# Tuning a minibinder against a phage tail assembly protein

The target is a phage tail assembly protein from Novosphingobium.

Target sequence: MSRIFATHSLKYPLVRETRDAEGNEREEELKPAGFSVILRRPRGKDMRIMDRFEGQEIGGSIALIARISNLTEEETELLDAEDLGELGNVLGGSAAAGRGIGLTA

Starting minibinder: MSEKEVFEKFKEVNKKAVKRVRDKGEDAPKVLEETRELAIEETKGLPKMEQKFVVHIIILILGAELAIVALNS

Every structure and binding outcome here is a computer prediction rather than a measurement.

## Step 1: Val6 to Ile and Lys24 to Asn

Applied to this binder, Val6 to Ile and Lys24 to Asn are predicted to be neutral for binding the target. Both positions sit in the binder's first helix, and neither keeps up a contact with the target before or after, which probably explains the indifference. The starting design remains the running best.

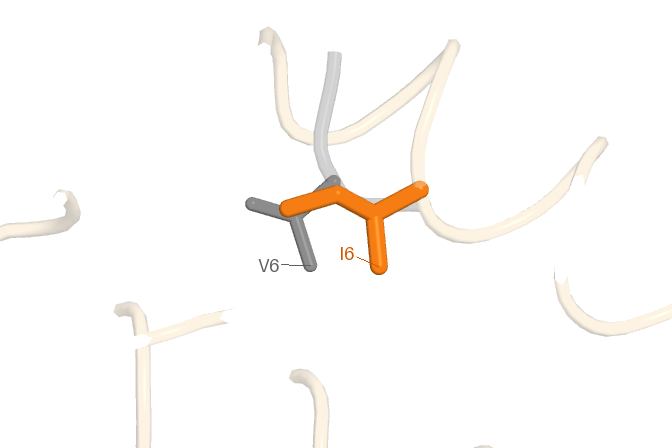
Val6 to Ile, with the old side chain gray and the new one orange; target residues, blue in close-ups, are too distant to appear here. Each close-up shows one of several predicted models, with close polar atoms joined by dashes; the discussion ignores those that don't recur across predictions.

## Step 2: Met49 to Ala

The Met49 to Ala swap is expected to leave the binder less able to bind the target. Met49, in the third helix, rests against the target's Met47. Alanine's lone methyl group loses that contact, and the binder shifts on the target, suggesting that the longer side chain helps seat it. The swap is dropped.

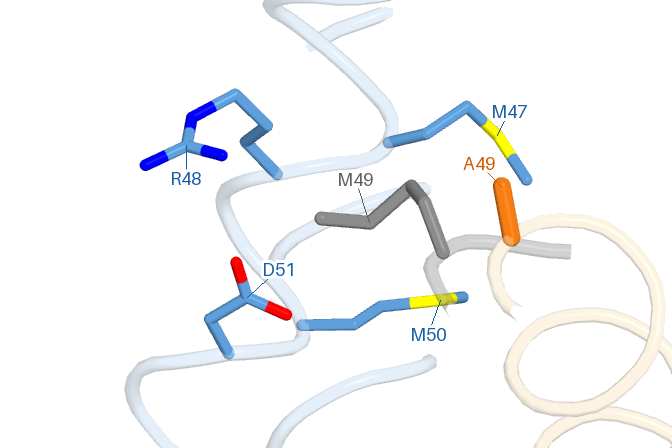
Met49 to Ala, beside the target's Met47, Arg48, Met50 and Asp51.

## Step 3: Lys11 to Glu and Met49 to Tyr

After Lys11 to Glu and Met49 to Tyr, the binder is predicted to bind tighter. Tyr49 keeps the contact with the target's Met47, extends to Arg48 and Asp51, and forms a hydrogen bond with Asp51. A broad ring with a polar tip suits this mix of greasy and charged neighbors. The binder's Lys52 also settles against the target's Met50.

Position 11, in the first helix, stays off the interface, so tyrosine is the likelier cause, though it is not tested alone. Both swaps enter the running best.

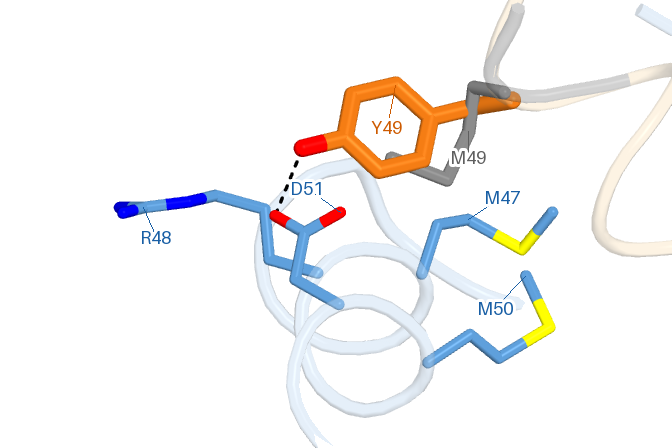
Met49 to Tyr, with the target's Met47, Arg48, Met50 and Asp51.

## Step 4: Glu11 to Leu and Lys52 to His

The prediction for Glu11 to Leu with Lys52 to His places the pair far below the running best. Lys52, in the third helix, forms salt bridges with the target's Asp51 and Glu54 and leans on its Met50. Histidine, shorter and mostly uncharged, only grazes Met50 and Asp51. Since position 11 still has no lasting contact, the lost bridges are the most plausible cause. Neither swap is kept.

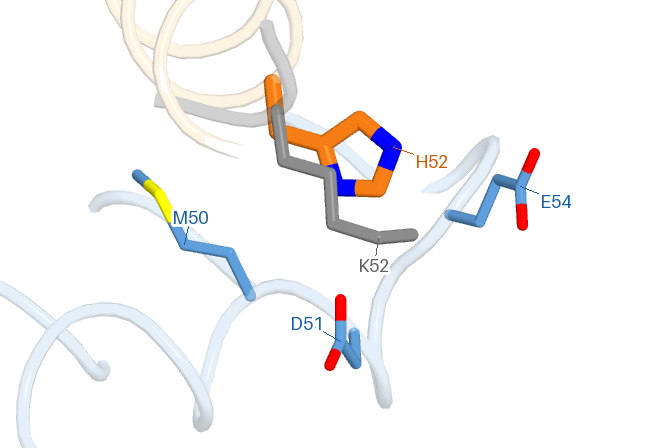
Lys52 to His, near the target's Met50, Asp51 and Glu54.

## Step 5: His56 to Phe

His56 to Phe is predicted to make little difference to binding. In the third helix, His56 lies against the target's Met50, Glu57 and Gly60, with a backbone hydrogen bond to Ser61. Phenylalanine preserves all of this and also reaches the target's Phe53. Meanwhile, the binder's own Phe53 loses touch with the target's Leu91, so gain and loss may cancel. The running best is unchanged.

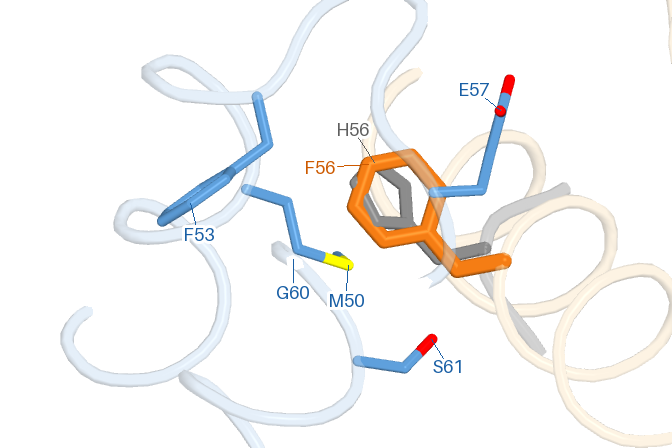
His56 to Phe, among the target's Met50, Phe53, Glu57, Gly60 and Ser61.

## Step 6: Phe7 to Gln and Lys52 to His

The variant carrying Phe7 to Gln and Lys52 to His is expected to be far less able to bind. It cannot be placed reliably on the target, so its contacts are unknown. It gives up both a first-helix ring that covers the target's Gly92 and the salt-bridging lysine. His52 has now appeared in two large setbacks, though never alone. Both swaps are discarded.

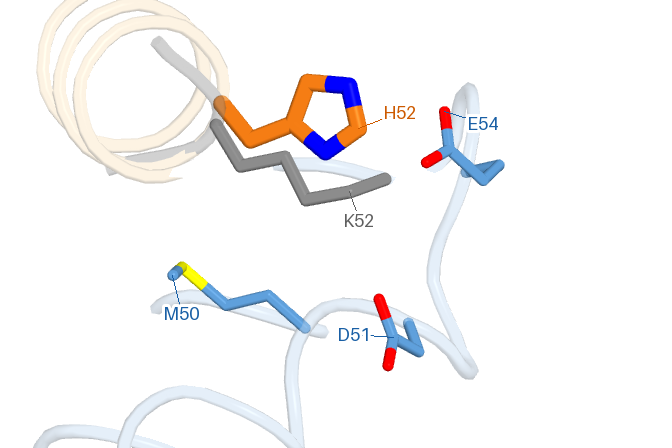
Lys52 to His, laid onto the earlier design's pose beside the target's Met50, Asp51 and Glu54.

## Step 7: Val55 to Ser and Ile61 to Asn

After Val55 to Ser and Ile61 to Asn, both in the third helix, the binder is predicted to bind much more loosely. Ser55 loses valine's contact with the target's Glu57. Asn61 still meets the target's Gly88 and Asn89, and even adds a hydrogen bond to the Asn89 backbone. That bond apparently cannot repay the loss of two hydrophobic side chains, perhaps because polar groups are costly to pull out of water. Neither swap carries forward.

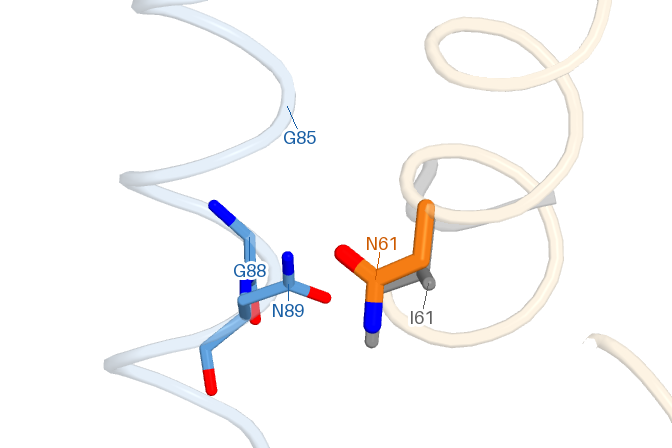
Ile61 to Asn, facing the target's Gly85, Gly88 and Asn89.

## Step 8: His56 to Trp

Modelled against the target, His56 to Trp falls below the running best. Tryptophan retains histidine's contacts and adds packing against the target's Phe53 and Ser61. Its neighbors pay, however: the binder's Tyr49, Phe53 and Val55 lose the target's Met47, Leu91 and Glu57, respectively. The double ring may be too bulky to let the rest of the helix lie close, and it is not kept.

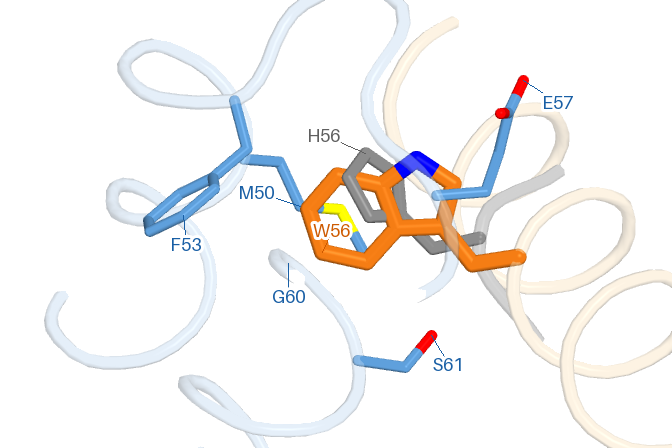
His56 to Trp, with the target's Met50, Phe53, Glu57, Gly60 and Ser61.

## Step 9: Glu11 to Asp and Phe53 to His

Applied to the binder, Glu11 to Asp and Phe53 to His are predicted to be highly detrimental to binding. In the running best, Glu11 is off the interface, while Phe53 of the third helix nestles among the target's Met47, Met50, Leu64 and Leu91. The variant yields no trustworthy arrangement to inspect, but a smaller, polar ring would plausibly suit that oily pocket poorly. Both swaps are dropped.

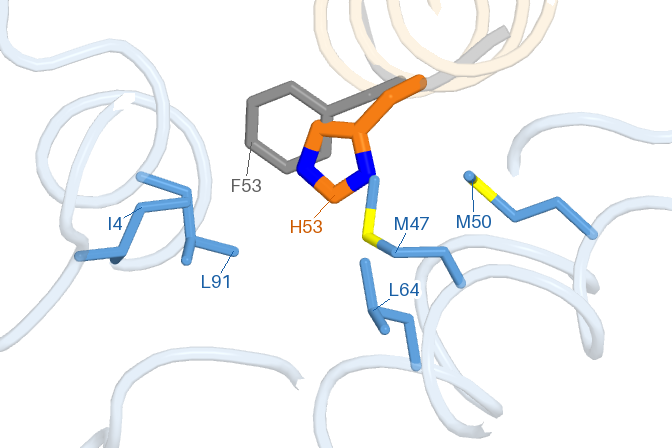
The binder's Phe53 to His, laid onto the earlier design's pose among the target's Ile4, Met47, Met50, Leu64 and Leu91.

## Step 10: Ile57 to Leu and Ile61 to Met

Together, Ile57 to Leu and Ile61 to Met are expected to weaken the binder's hold. Leu57 keeps the target's Leu91 but loses Gly88, while Met61 meets Gly88 and Asn89 as isoleucine does. The binder's Phe53 also parts from Leu91. Both third-helix swaps stay hydrophobic, so shape seems to matter here, possibly isoleucine's branch close to the backbone. The isoleucines stay.

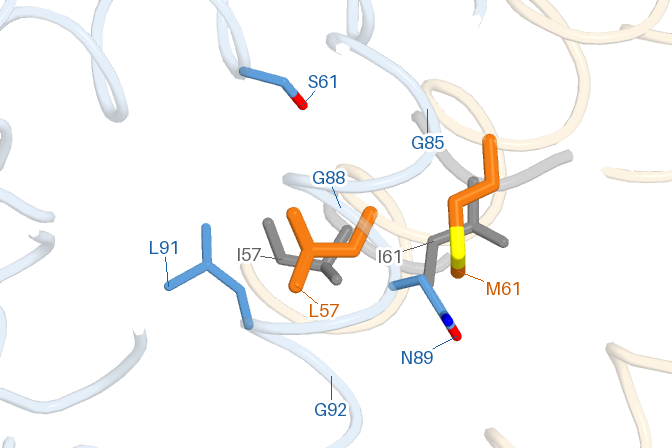
Ile57 to Leu and Ile61 to Met, with target residues including Gly88, Asn89 and Leu91.

## Step 11: Phe7 to Arg and Ile61 to Thr

With Phe7 to Arg and Ile61 to Thr, the computed binding is much looser. Arg7 stays against the target's Gly92 and adds a hydrogen bond to its backbone, and Thr61 still touches the target's Gly88 and Asn89. Farther along, the binder's Ile68 loses the target's Ala81. As in step 7, trading hydrophobic surface for polar groups seems to cost more than a hydrogen bond returns. The pair is set aside.

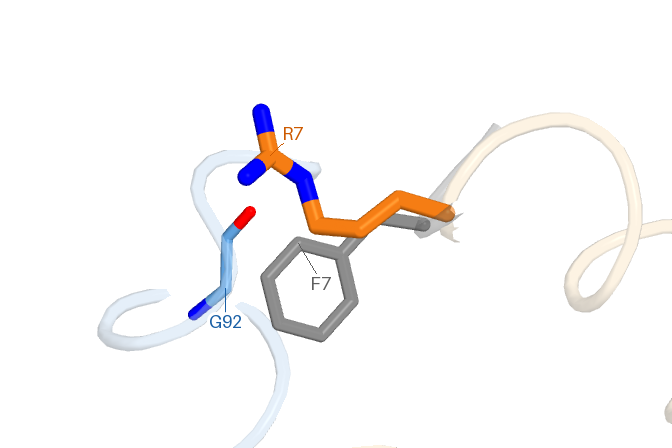
Phe7 to Arg, next to the target's Gly92.

## Step 12: Pro29 to Asp and His56 to Phe

The prediction for Pro29 to Asp with His56 to Phe puts the pair above the running best. Phe56 again adds the target's Phe53 to histidine's contacts, this time with no loss elsewhere. Position 29, in the second helix, has no stable contact with the target in either form.

Because Phe56 alone is neutral in step 5, Asp29 appears to contribute, by itself or in combination, although its contacts do not explain how. Both swaps join the running best.

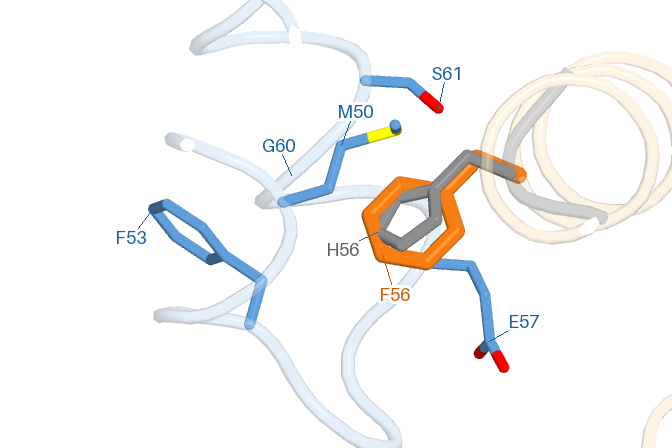
His56 to Phe, surrounded by the target's Met50, Phe53, Glu57, Gly60 and Ser61.

## Step 13: Arg36 to Asp and Gly63 to Leu

Arg36 to Asp and Gly63 to Leu are predicted to harm binding severely. Arg36 reaches from the second helix to form a salt bridge with the target's Glu57, and aspartate instead puts two negative charges close together. In the third helix, Leu63 presses on the target's Ile58, which glycine only skims.

Other contacts rearrange. The binder's Phe53 trades the target's Leu64 for Phe5 and Pro42, while Tyr49 and Lys52 lose packing against the target's Asp51 and Met50. Repulsion is a likely culprit, but the added bulk may share the blame. Neither swap is kept.

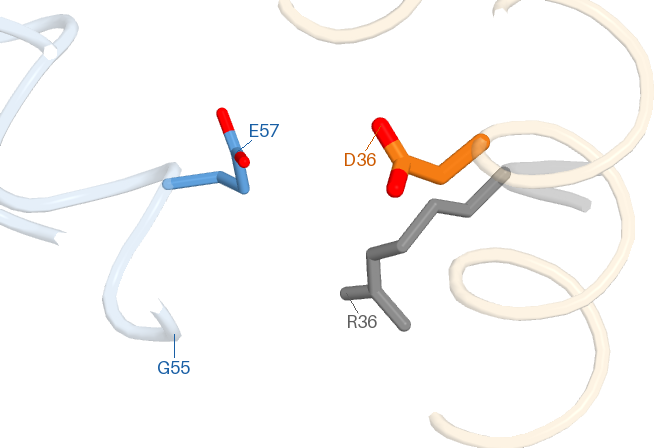
Arg36 to Asp, near the target's Gly55 and Glu57.

## Step 14: Tyr49 to Gly and Ala64 to Val

The Tyr49 to Gly and Ala64 to Val variant is expected to be far less able to bind. Its position on the target is too uncertain to read contacts from. Glycine removes the ring that spans the target's Met47, Arg48 and Asp51, and may loosen the third helix. Valine could crowd a spot where Ala64 just brushes the target's Ala81 and Gly85. The running best stands.

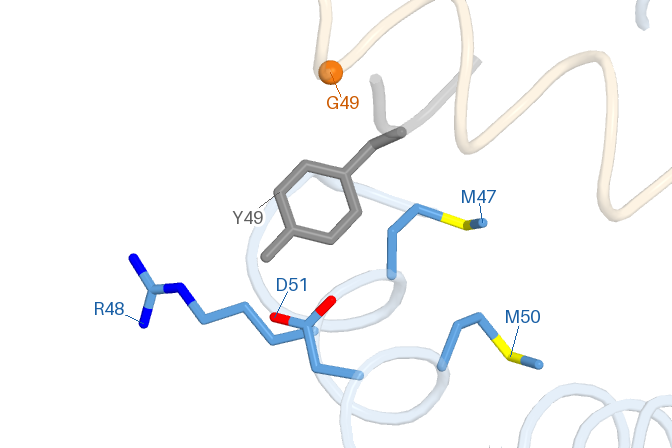
Tyr49 to Gly, beside the target's Met47, Arg48, Met50 and Asp51.

## Step 15: Lys4 to Arg and Phe56 to Leu

After Lys4 to Arg and Phe56 to Leu, the binder is predicted to bind more loosely. Arg4, in the first helix, gains a contact with the target's Ala96, and the binder's Leu60 picks up the target's Gly88. Leu56, though, misses the target's Phe53 and touches Ser61 without the backbone hydrogen bond. Losing the flat ring probably outweighs the gains, and both swaps are dropped.

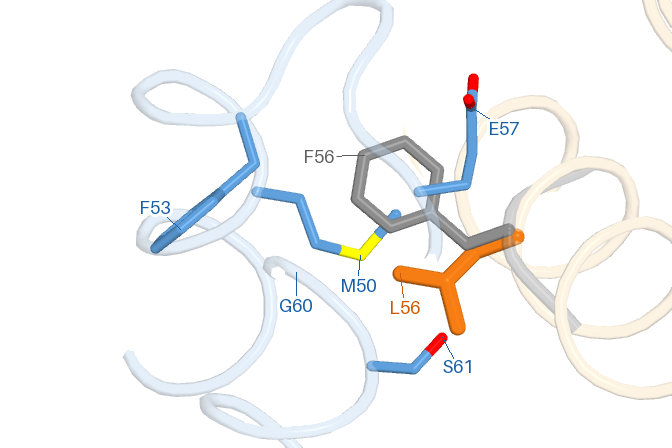
Phe56 to Leu, among the target's Met50, Phe53, Glu57, Gly60 and Ser61.

## Step 16: Glu3 to Val

Modelled against the target, Glu3 to Val ranks above the running best. Glu3, early in the first helix, hardly reaches the target's Gly100. Valine sits against the target's Ala95, and the binder's Phe7 gains a contact with the target's Ala96. A compact hydrophobic side chain likely suits this alanine surface better than a charged one. The swap is kept.

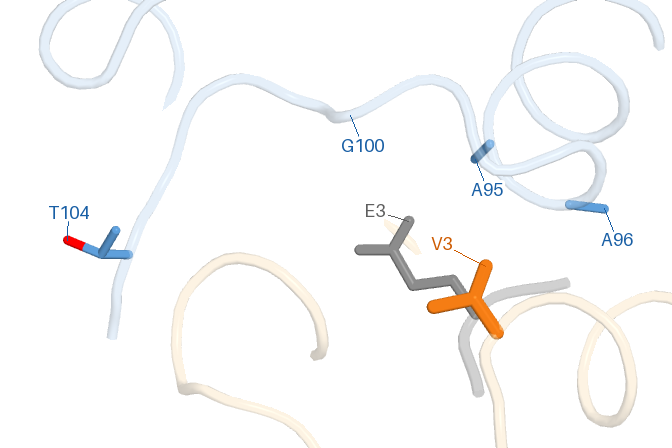
Glu3 to Val, with the target's Ala95, Ala96, Gly100 and Thr104.

## What this target wants from a binder

The best design overall comes from step 16 and carries Glu3 to Val, Lys11 to Glu, Pro29 to Asp, Met49 to Tyr and His56 to Phe. It is predicted to bind far better than the start, with a confidently modelled interface.

Final minibinder: MSVKEVFEKFEEVNKKAVKRVRDKGEDADKVLEETRELAIEETKGLPKYEQKFVVFIIILILGAELAIVALNS

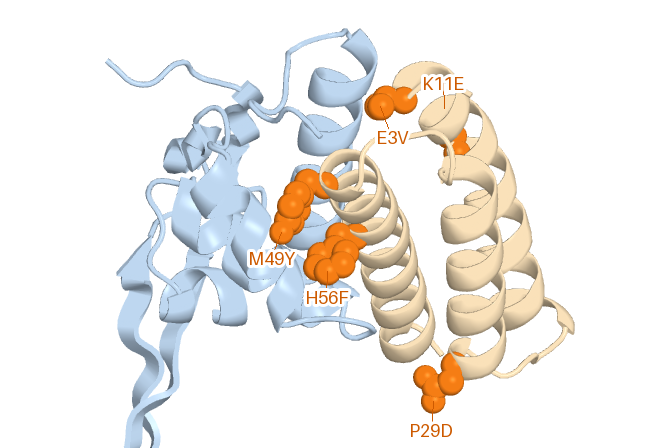
The whole final complex, with the target pale blue, the binder pale orange and side chains that differ from the start as orange spheres.

The predictions favor a largely hydrophobic third helix. The binder's Phe53 lies among the target's Met47, Met50, Leu64 and Ile101, while Ile57 and Ile61 cover the surface around the target's Gly88. The binder's Leu60 and Ile68 extend that face but are never varied. Position 56 does best with a single aromatic ring, and position 49 with a tyrosine that both packs and hydrogen bonds to the target's Asp51. From the first helix, Val3 and Phe7 add nonpolar cover over the target's Gly92, Ala95 and Ala96.

They also favor long, positive side chains opposite the target's acids: Lys52 for Asp51 and Glu54, and Arg36 for Glu57.

They disfavor removing those charges, shrinking position 49, putting tryptophan at 56, or making positions 7, 53 and 61 polar, even for an extra hydrogen bond. Many of these warnings rest on paired swaps, so each residue's share remains an inference.